User: A tyrosine sits at the start of a strand, just past a loop, in 8-oxo-dGTP diphosphatase from Lactobacillaceae. What does this site ask of an antibody Fv?

Target: MSKIQVVGAIIIKDHKLLAAQRASNRVLGGYWEFPGGKIEPSETPEAAMSRELKEEFGAKATVFEKFSIDGIAELEFGEVILHCYYVRLDSNISKTIAHDELRWVTPDEALALDWAPSDVAVIKALAKTGFNYEY

Starting design: VH: EVQLVESGAEVKKPGSSVKVSCKASGRTFKYNLMHWVRQAPGQGLEWMGGIDLLRGKPYYAQKFQGRVTITADESTSTAYMELSSLRSEDTAVYYCAYQELLIQSGMDVWGQGTTVTVSS VL: QSALTQPASVSGSLGQSVTISCTGTSSDVEGLNDLSWYQQHPGKAPNLMIYEDERSPGVSNRFSGSKSGNTASLTISGLQAEDEADYYCSSGAKNHKQVFGGGTKLTVL

Predicted structure:
């Protein structure tokens, strides 16, 4: 029925992915995720991606191409669709109000984390790439 | 649409325990948190704890740690809250409340409330 | 005492606007994540009105929520008699917990 569109950032540096643990005072607290959020009405996915990184990390970012695999989690009355984009951070992360931990992980370390349901398919596919994206 | 039906009212003696059930109907449990919230007469809402059905893990308010046990049976879509060592100040209405985790919503479905009266 | 502070009561006349505040007083609720507002009429279960800045389905656009820092506000415009109720804020708290504010009784004059 309803489909909730969200964006998530694939941030790679030195063959490691930046994984983010949702703050324990949030819904899905303690799960690991690609940092991002809901696409607002009339907002492009790229604009949502930039806005979410500024809101959550206080960071400037350049959004690159979309990753080929979407994440899908089925709800009782709809689904969550996660669109992931390769992102380069252009500034330091100045705040982490939405996450309790940020961690640079290898593919094997990433697969050992407890990822949010909507993110699982993406991380499984992404880990096969070896985190070698060049911006 | 999810509906929550709680078990019936209970009258209990001090020192005993009560176990309230909360059955979700119309839909299966999937990605949700079931909360337990109580309200003493003339008082505000008080969160007691909840259970993350995705992880199968309960969480408790510190005030109730050691006295409350929250469980769920996914095969029957039923959550349970057991409060032990009852005393008169535990007289309250006990609500279960459903929160859909992936929609990122509040407690958007509430049970009708179960009145528990503790008196000798 | 709750980690969320609300005024005990507010009042307003029919057609006016009121604002109910909710302030976090503990690091456990820093950022007021998953901040929600509930309305409760006597004898009824609470009803979710607003999650963050989004109204629950079926809730009048007279209700709006906002937050800044550790303070959130529920604003009710165009007050009607049926708005007379108790109002609670709720926030996520550290270690996967939740907390409710003490509640605010709204009286419509």
């Amino acid at each position: 029925m309803s489909k909730i569109q969200v964006v998530g950032a694939i941030i790679i540096k030195d063959h490691k992915l930046l994984a983010a643990q949702r703050a324990s005072n949030r819904v899905l607290g303690g799960y690991w995720e690609f940092p991002g959020g809901k696409i607002e009405p009339s907002e492009t996915p790229e604009a949502a991606m930039s806005r979410e990184l500024k809101e959550e990390f206080g960071a400037k970012a350049t959004v690159f191409e979309k990753f080929s695999i979407d994440g899908i989690a089925e709800l009782e009355f709809g689904e969550v669709i996660l669109h992931c984009y390769y992102v380069r951070l252009d500034s330091n992360i100045s705040k982490t109000i939405a996450h309790d931990e940020l961690r640079w992980v290898t593919p094997d370390e990433a697969l050992a984390l407890d990822w949010a349901p909507s993110d699982v398919a993406v991380i499984k596919a992404l880990a096969k790439t070896g985190f070698n994206y060049e911006y | 649409e999810v509906q929550l039906v709680e078990s019936g009212a209970e009258v209990k003696k001090p020192g005993s325990s009560v176990k309230v059930s909360c059955k979700a109907s119309g839909r299966t449990f999937k990605y949700n948190l079931m909360h337990w919230v109580r309200q003493a007469p003339g008082q505000g809402l008080e969160w007691m704890g909840g259970i993350d059905l995705l992880r199968g893990k309960p969480y408790y308010a510190q005030k109730f740690q050691g006295r409350v046990t929250i469980t769920a049976d996914e095969s029957t879509s039923t959550a349970y809250m057991e409060l032990s060592s009852l005393r008169s100040e535990d007289t309250a209405v006990y609500y279960c409340a459903y929160q859909e985790l992936l929609i990122q919503s509040g407690m958007d479905v509430w049970g009708q409330g179960t009145t528990v009266t503790v008196s000798s | 005492q709750s980690a969320l502070t609300q005024p005990a009561s507010v009042s307003g006349s029919l057609g006016q606007s009121v604002t109910i505040s909710c302030t976090g007083t503990s690091s456990d609720v820093e950022g007021l994540n998953d901040l929600s507002w509930y309305q409760q009429h006597p004898g009824k279960a609470p009803n979710l009105m607003i999650y963050e800045d989004e109204r629950s389905p079926g809730v009048s656009n007279r209700f709006s929520g906002s937050k800044s820092g550790n303070t959130a506000s529920l604003t009710i415009s165009g007050l009607q008699a049926e708005d007379e109720a108790d109002y609670y804020c709720s926030s996520g708290a550290k270690n996967h917990k939740q907390v409710f504010g003490g509640g605010t009784k709204l009286t419509v004059l």

Reply: We can compare variants, each with the best design so far, called the template. Every structure and outcome here is predicted, not measured. Numbering runs sequentially along each chain, without an antibody scheme, and binder residues are marked heavy or light.

User: What does light E54R do in CDR-L2?

Reply: It is predicted to be harmful. The glutamate forms a salt bridge with target K38, while the arginine variant cannot be placed reliably. Reversing the charge probably turns an attraction into a repulsion.

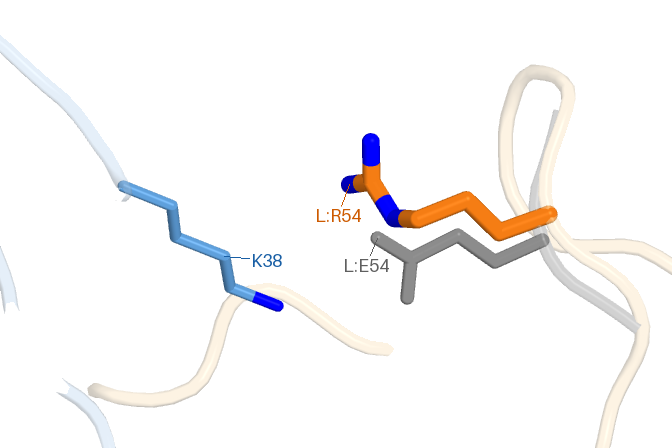
Light E54R is shown with the old side chain in gray, the new one in orange and target K38 in blue. Each close-up shows one of several predicted models, with close polar atoms joined by dashes; the text goes by what most predictions agree on, which may be fewer bonds.

User: And heavy L54V, in CDR-H2?

Reply: Predicted affinity is lower. Leucine rests against target Y31, that strand tyrosine, and target P117 in a helix. The valine complex is uncertain, but a shorter side chain may struggle to span the two.

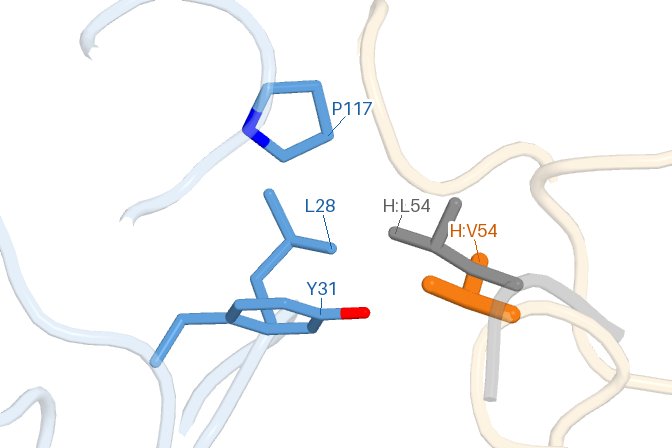
Heavy L54V appears with target L28, Y31 and P117.

User: How does heavy L101Y fare in CDR-H3?

Reply: It is predicted to be harmless, scoring about level with the template, which stays as it is. Tyrosine keeps leucine's contact with target L28 and also reaches target V27, while heavy R27 gains a backbone hydrogen bond to target E76. These additions bring no evident advantage.

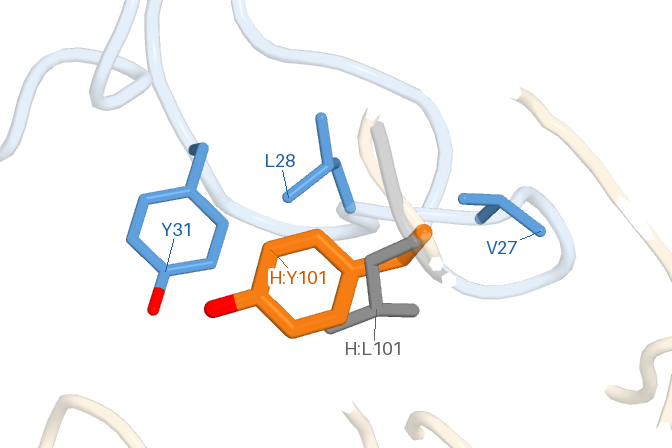
Heavy L101Y is drawn beside target V27, L28 and Y31.

User: What about heavy D52L, in CDR-H2?

Reply: It scores far below the template. The aspartate only grazes target Y31, and the variant has no dependable binding arrangement, so the contacts do not explain so large a drop.

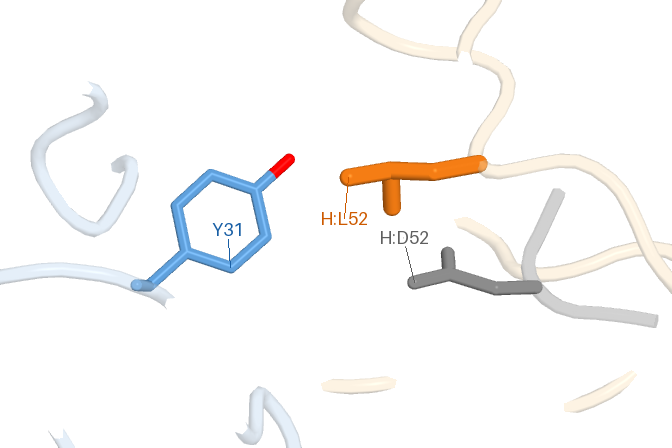
Heavy D52L is shown near target Y31.

User: What happens with light K94Y in CDR-L3?

Reply: This edit is expected to reduce affinity. Lysine makes only glancing contact with target S24 and N25, and with tyrosine the antibody's placement becomes doubtful. The cause is unclear.

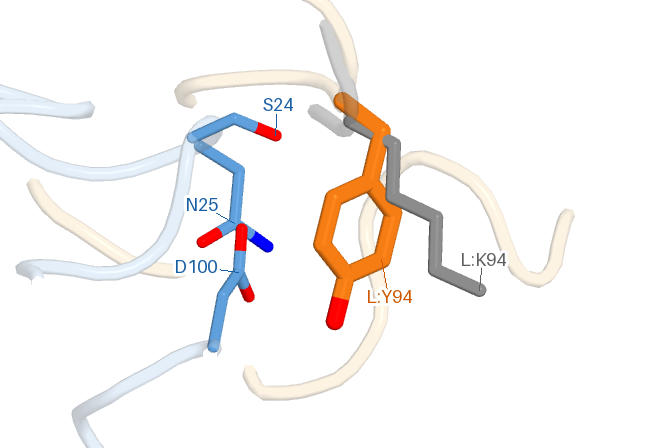
Light K94Y appears with target S24, N25 and D100.

User: And heavy E100N, in CDR-H3?

Reply: It is predicted to be helpful, and this variant becomes the template. Glutamate just brushes target L75, asparagine has no consistent partner, and light E30 loses its backbone hydrogen bond to target N25. No new contact explains the gain, though removing a negative charge near target E76 may ease repulsion.

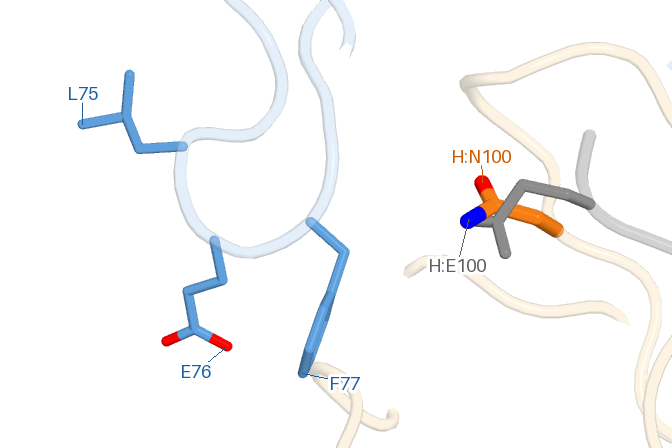
Heavy E100N is drawn with target L75, E76 and F77.

User: How does heavy L102I compare, in the same loop?

Reply: Predicted affinity is higher, so the edit is carried forward. In the template, leucine lies against target A73 and P117. Isoleucine keeps both and adds target L75 and V80, while heavy Y31 also settles against target L75. Branching closer to the backbone seems to fit this hydrophobic patch better, with no change in size.

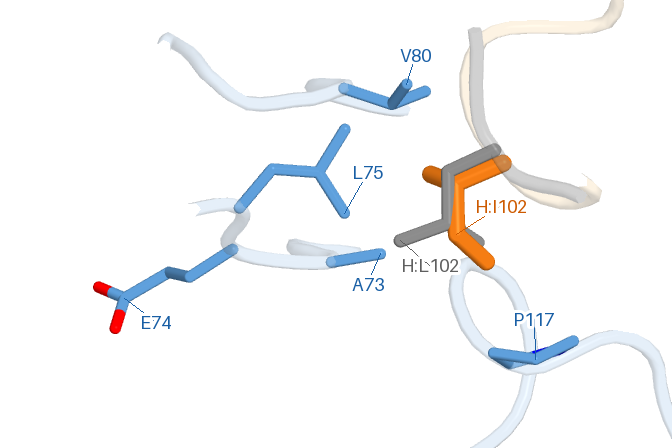
Heavy L102I is shown among target A73, E74, L75, V80 and P117.

User: What does light A93G do in CDR-L3?

Reply: It scores below the template. Alanine and glycine both merely skim target S24 and N25, so the contacts offer no explanation. Glycine might make the loop too flexible.

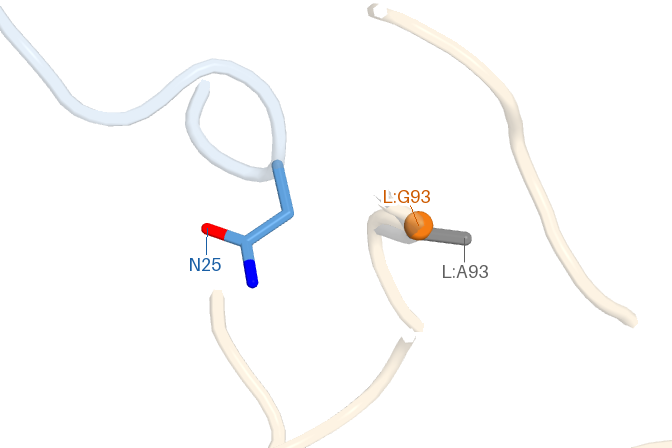
Light A93G appears beside target N25.

User: What about heavy D52L on the present template?

Reply: It is predicted to be very harmful here too. The aspartate now forms a hydrogen bond with target Y31, which leucine's side chain cannot make, and the variant again yields no trustworthy complex. Since the earlier template also suffers without having that bond, aspartate may additionally help shape CDR-H2.

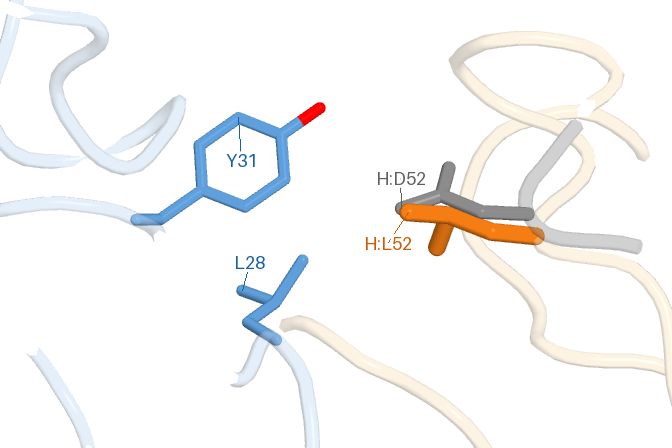
Heavy D52L is drawn with target L28 and Y31.

User: And light N33V, in CDR-L1?

Reply: It is expected to enhance affinity and joins the template. Valine gives up asparagine's hydrogen bond to target N25 but still nestles against target N25 and R26. Elsewhere, heavy I103 loses contact with target L75, and light D34 with target R26. These losses do not account for the gain. Perhaps a compact nonpolar group is less costly to bury here than an amide.

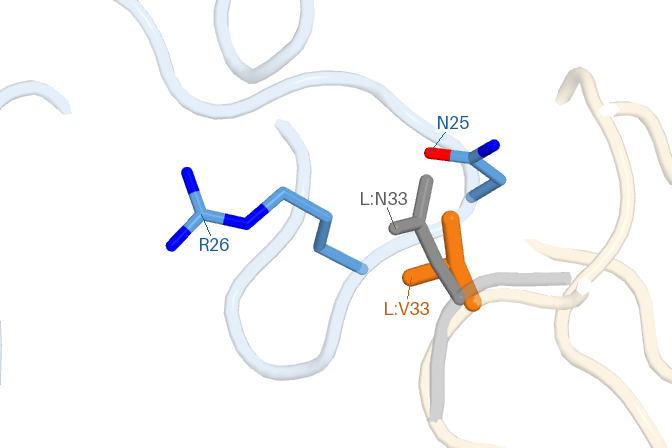
Light N33V is shown against target N25 and R26.

User: How does heavy R27Y fare in CDR-H1?

Reply: Predicted affinity is much lower. Arginine lies against target F77, whereas tyrosine hardly reaches target E76. Heavy N100 and I103 also lose target F77, and heavy I103 loses target E79. The long, flexible arginine may help hold this target loop where CDR-H3 can meet it.

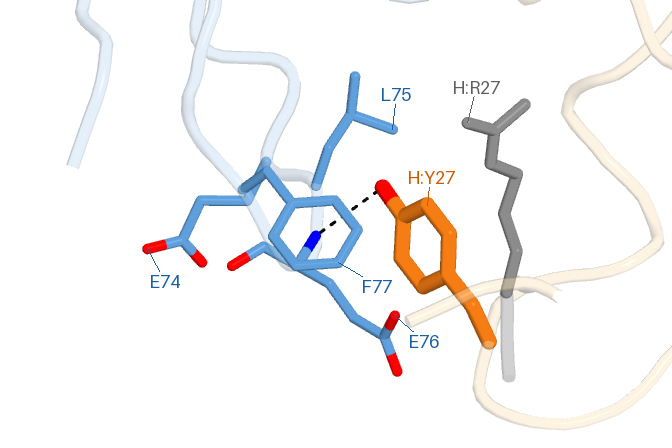
Heavy R27Y appears with target E74, L75, E76 and F77.

User: What happens with light N95F in CDR-L3?

Reply: This step is predicted to be harmful. The backbone hydrogen bond to target S24 survives, as it needs no particular side chain. The differences lie farther away: heavy N100 and I103 part from target F77, and heavy I103 picks up target L75. That shift may be the cost, though its link to the phenylalanine is unclear.

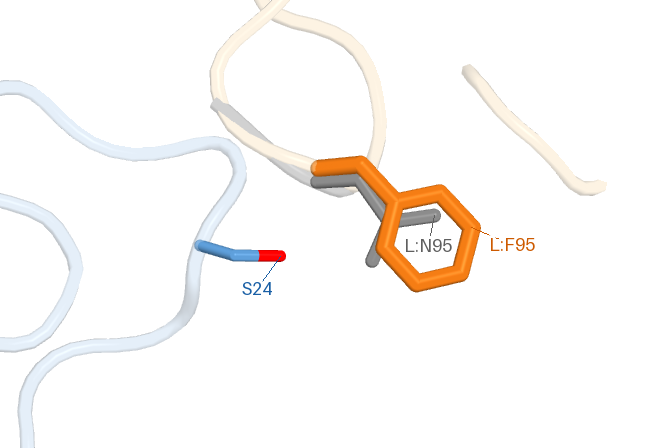
Light N95F is drawn beside target S24.

User: What about heavy R55V, in CDR-H2?

Reply: It is expected to reduce affinity sharply. Arginine presses against target Y31, hydrogen-bonds to it and forms a salt bridge with target D114. Valine leaves only a faint touch on the tyrosine. Heavy N100 also loses target F77, and heavy I103 trades target G78 and E79 for L75. Both reach and charge probably matter, although this edit cannot separate them.

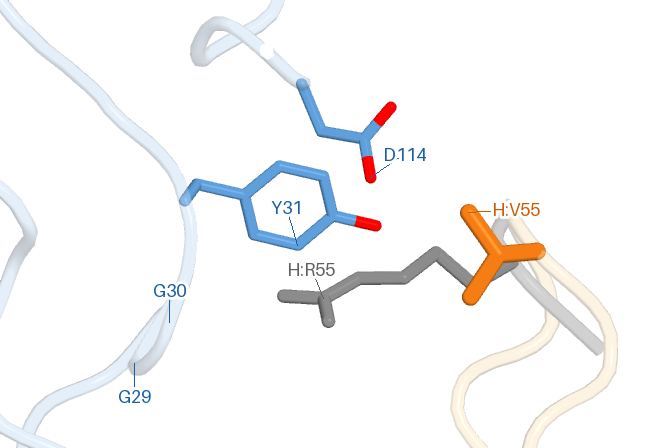
Heavy R55V is shown with target G29, G30, Y31 and D114.

User: And heavy L54K, next door?

Reply: It scores below the template. Lysine keeps leucine's contacts with target Y31 and P117 and adds a salt bridge to target D114. Heavy D52 gains packing against target Y31, and heavy I103 against target L75, but heavy R55 loses its hydrogen bond to the tyrosine. The new bridge may not repay the cost of putting a charge on a largely nonpolar surface.

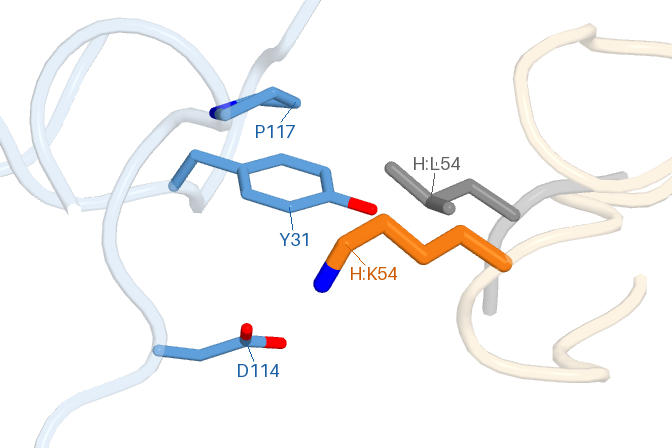
Heavy L54K appears with target Y31, D114 and P117.

User: What does heavy S105R do in CDR-H3?

Reply: It scores above the template and takes its place. Serine scarcely meets target V27, while arginine hydrogen-bonds to target S2 and leans on target F77. Its length likely lets it offer both a polar tip to the serine and a broad surface to the aromatic ring.

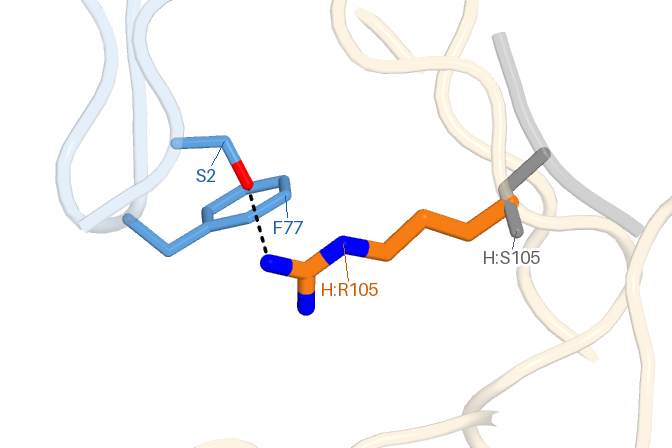
Heavy S105R is drawn with target S2 and F77.

User: How does heavy L54R compare?

Reply: Predicted affinity is lower, so leucine stays. Like lysine, arginine retains the contacts with target Y31 and P117 and adds a salt bridge to target D114. Taken with valine, these results suggest that the position prefers an uncharged side chain with leucine's reach.

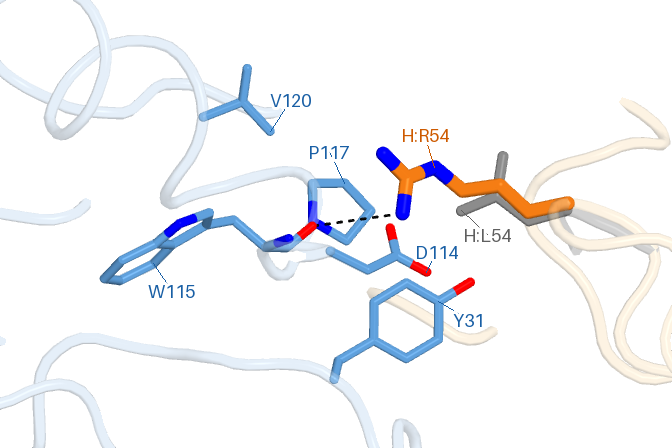
Heavy L54R is shown among target Y31, D114, W115, P117 and V120.

User: Which design comes out best overall?

Reply: The one combining heavy E100N/L102I/S105R with light N33V. It scores far above the starting design, and its interface is predicted with confidence.

Its sequence is: VH: EVQLVESGAEVKKPGSSVKVSCKASGRTFKYNLMHWVRQAPGQGLEWMGGIDLLRGKPYYAQKFQGRVTITADESTSTAYMELSSLRSEDTAVYYCAYQNLIIQRGMDVWGQGTTVTVSS VL: QSALTQPASVSGSLGQSVTISCTGTSSDVEGLVDLSWYQQHPGKAPNLMIYEDERSPGVSNRFSGSKSGNTASLTISGLQAEDEADYYCSSGAKNHKQVFGGGTKLTVL

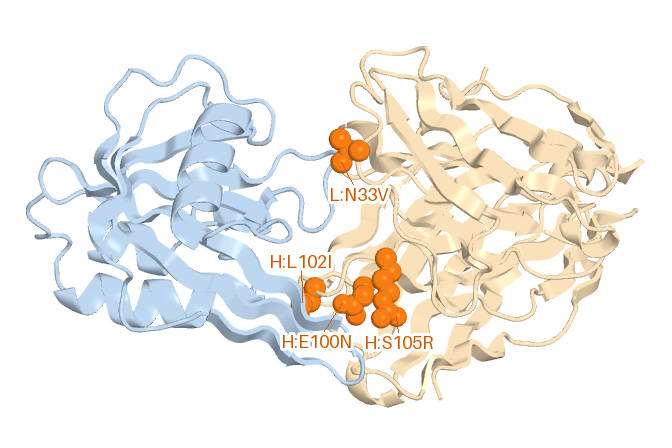
The whole complex shows the target in pale blue, the binder in pale orange and the side chains that differ from the start as orange spheres.

User: So what does this target want from a binder?

Reply: Around target Y31, the predictions favor a mixed CDR-H2: aspartate at heavy 52 for a hydrogen bond, leucine at heavy 54 spanning to target P117, and arginine at heavy 55 pairing with target D114. On the hydrophobic patch of target A73, L75, V80 and P117, they prefer isoleucine to leucine at heavy 102. Target F77 is best surrounded by long arginines at heavy 27 and 105, together with heavy I103 and a neutral asparagine at heavy 100.

On the light chain, they favor a compact valine at position 33 against target N25 and R26, and an acid at position 54 facing target K38. Light D34, N95 and H96 hold the target loop from S24 to G29 through hydrogen bonds involving backbone atoms. Heavy 101, on that same target loop, accepts leucine or tyrosine.

The largest predicted penalties come from leucine at heavy 52, valine at heavy 55 and tyrosine at heavy 27. The predictions also disfavor a shorter or positively charged residue at heavy 54, charge reversal at light 54, glycine at light 93, and the aromatics tried at light 94 and 95. An added contact, even a salt bridge, is not enough by itself to raise predicted affinity.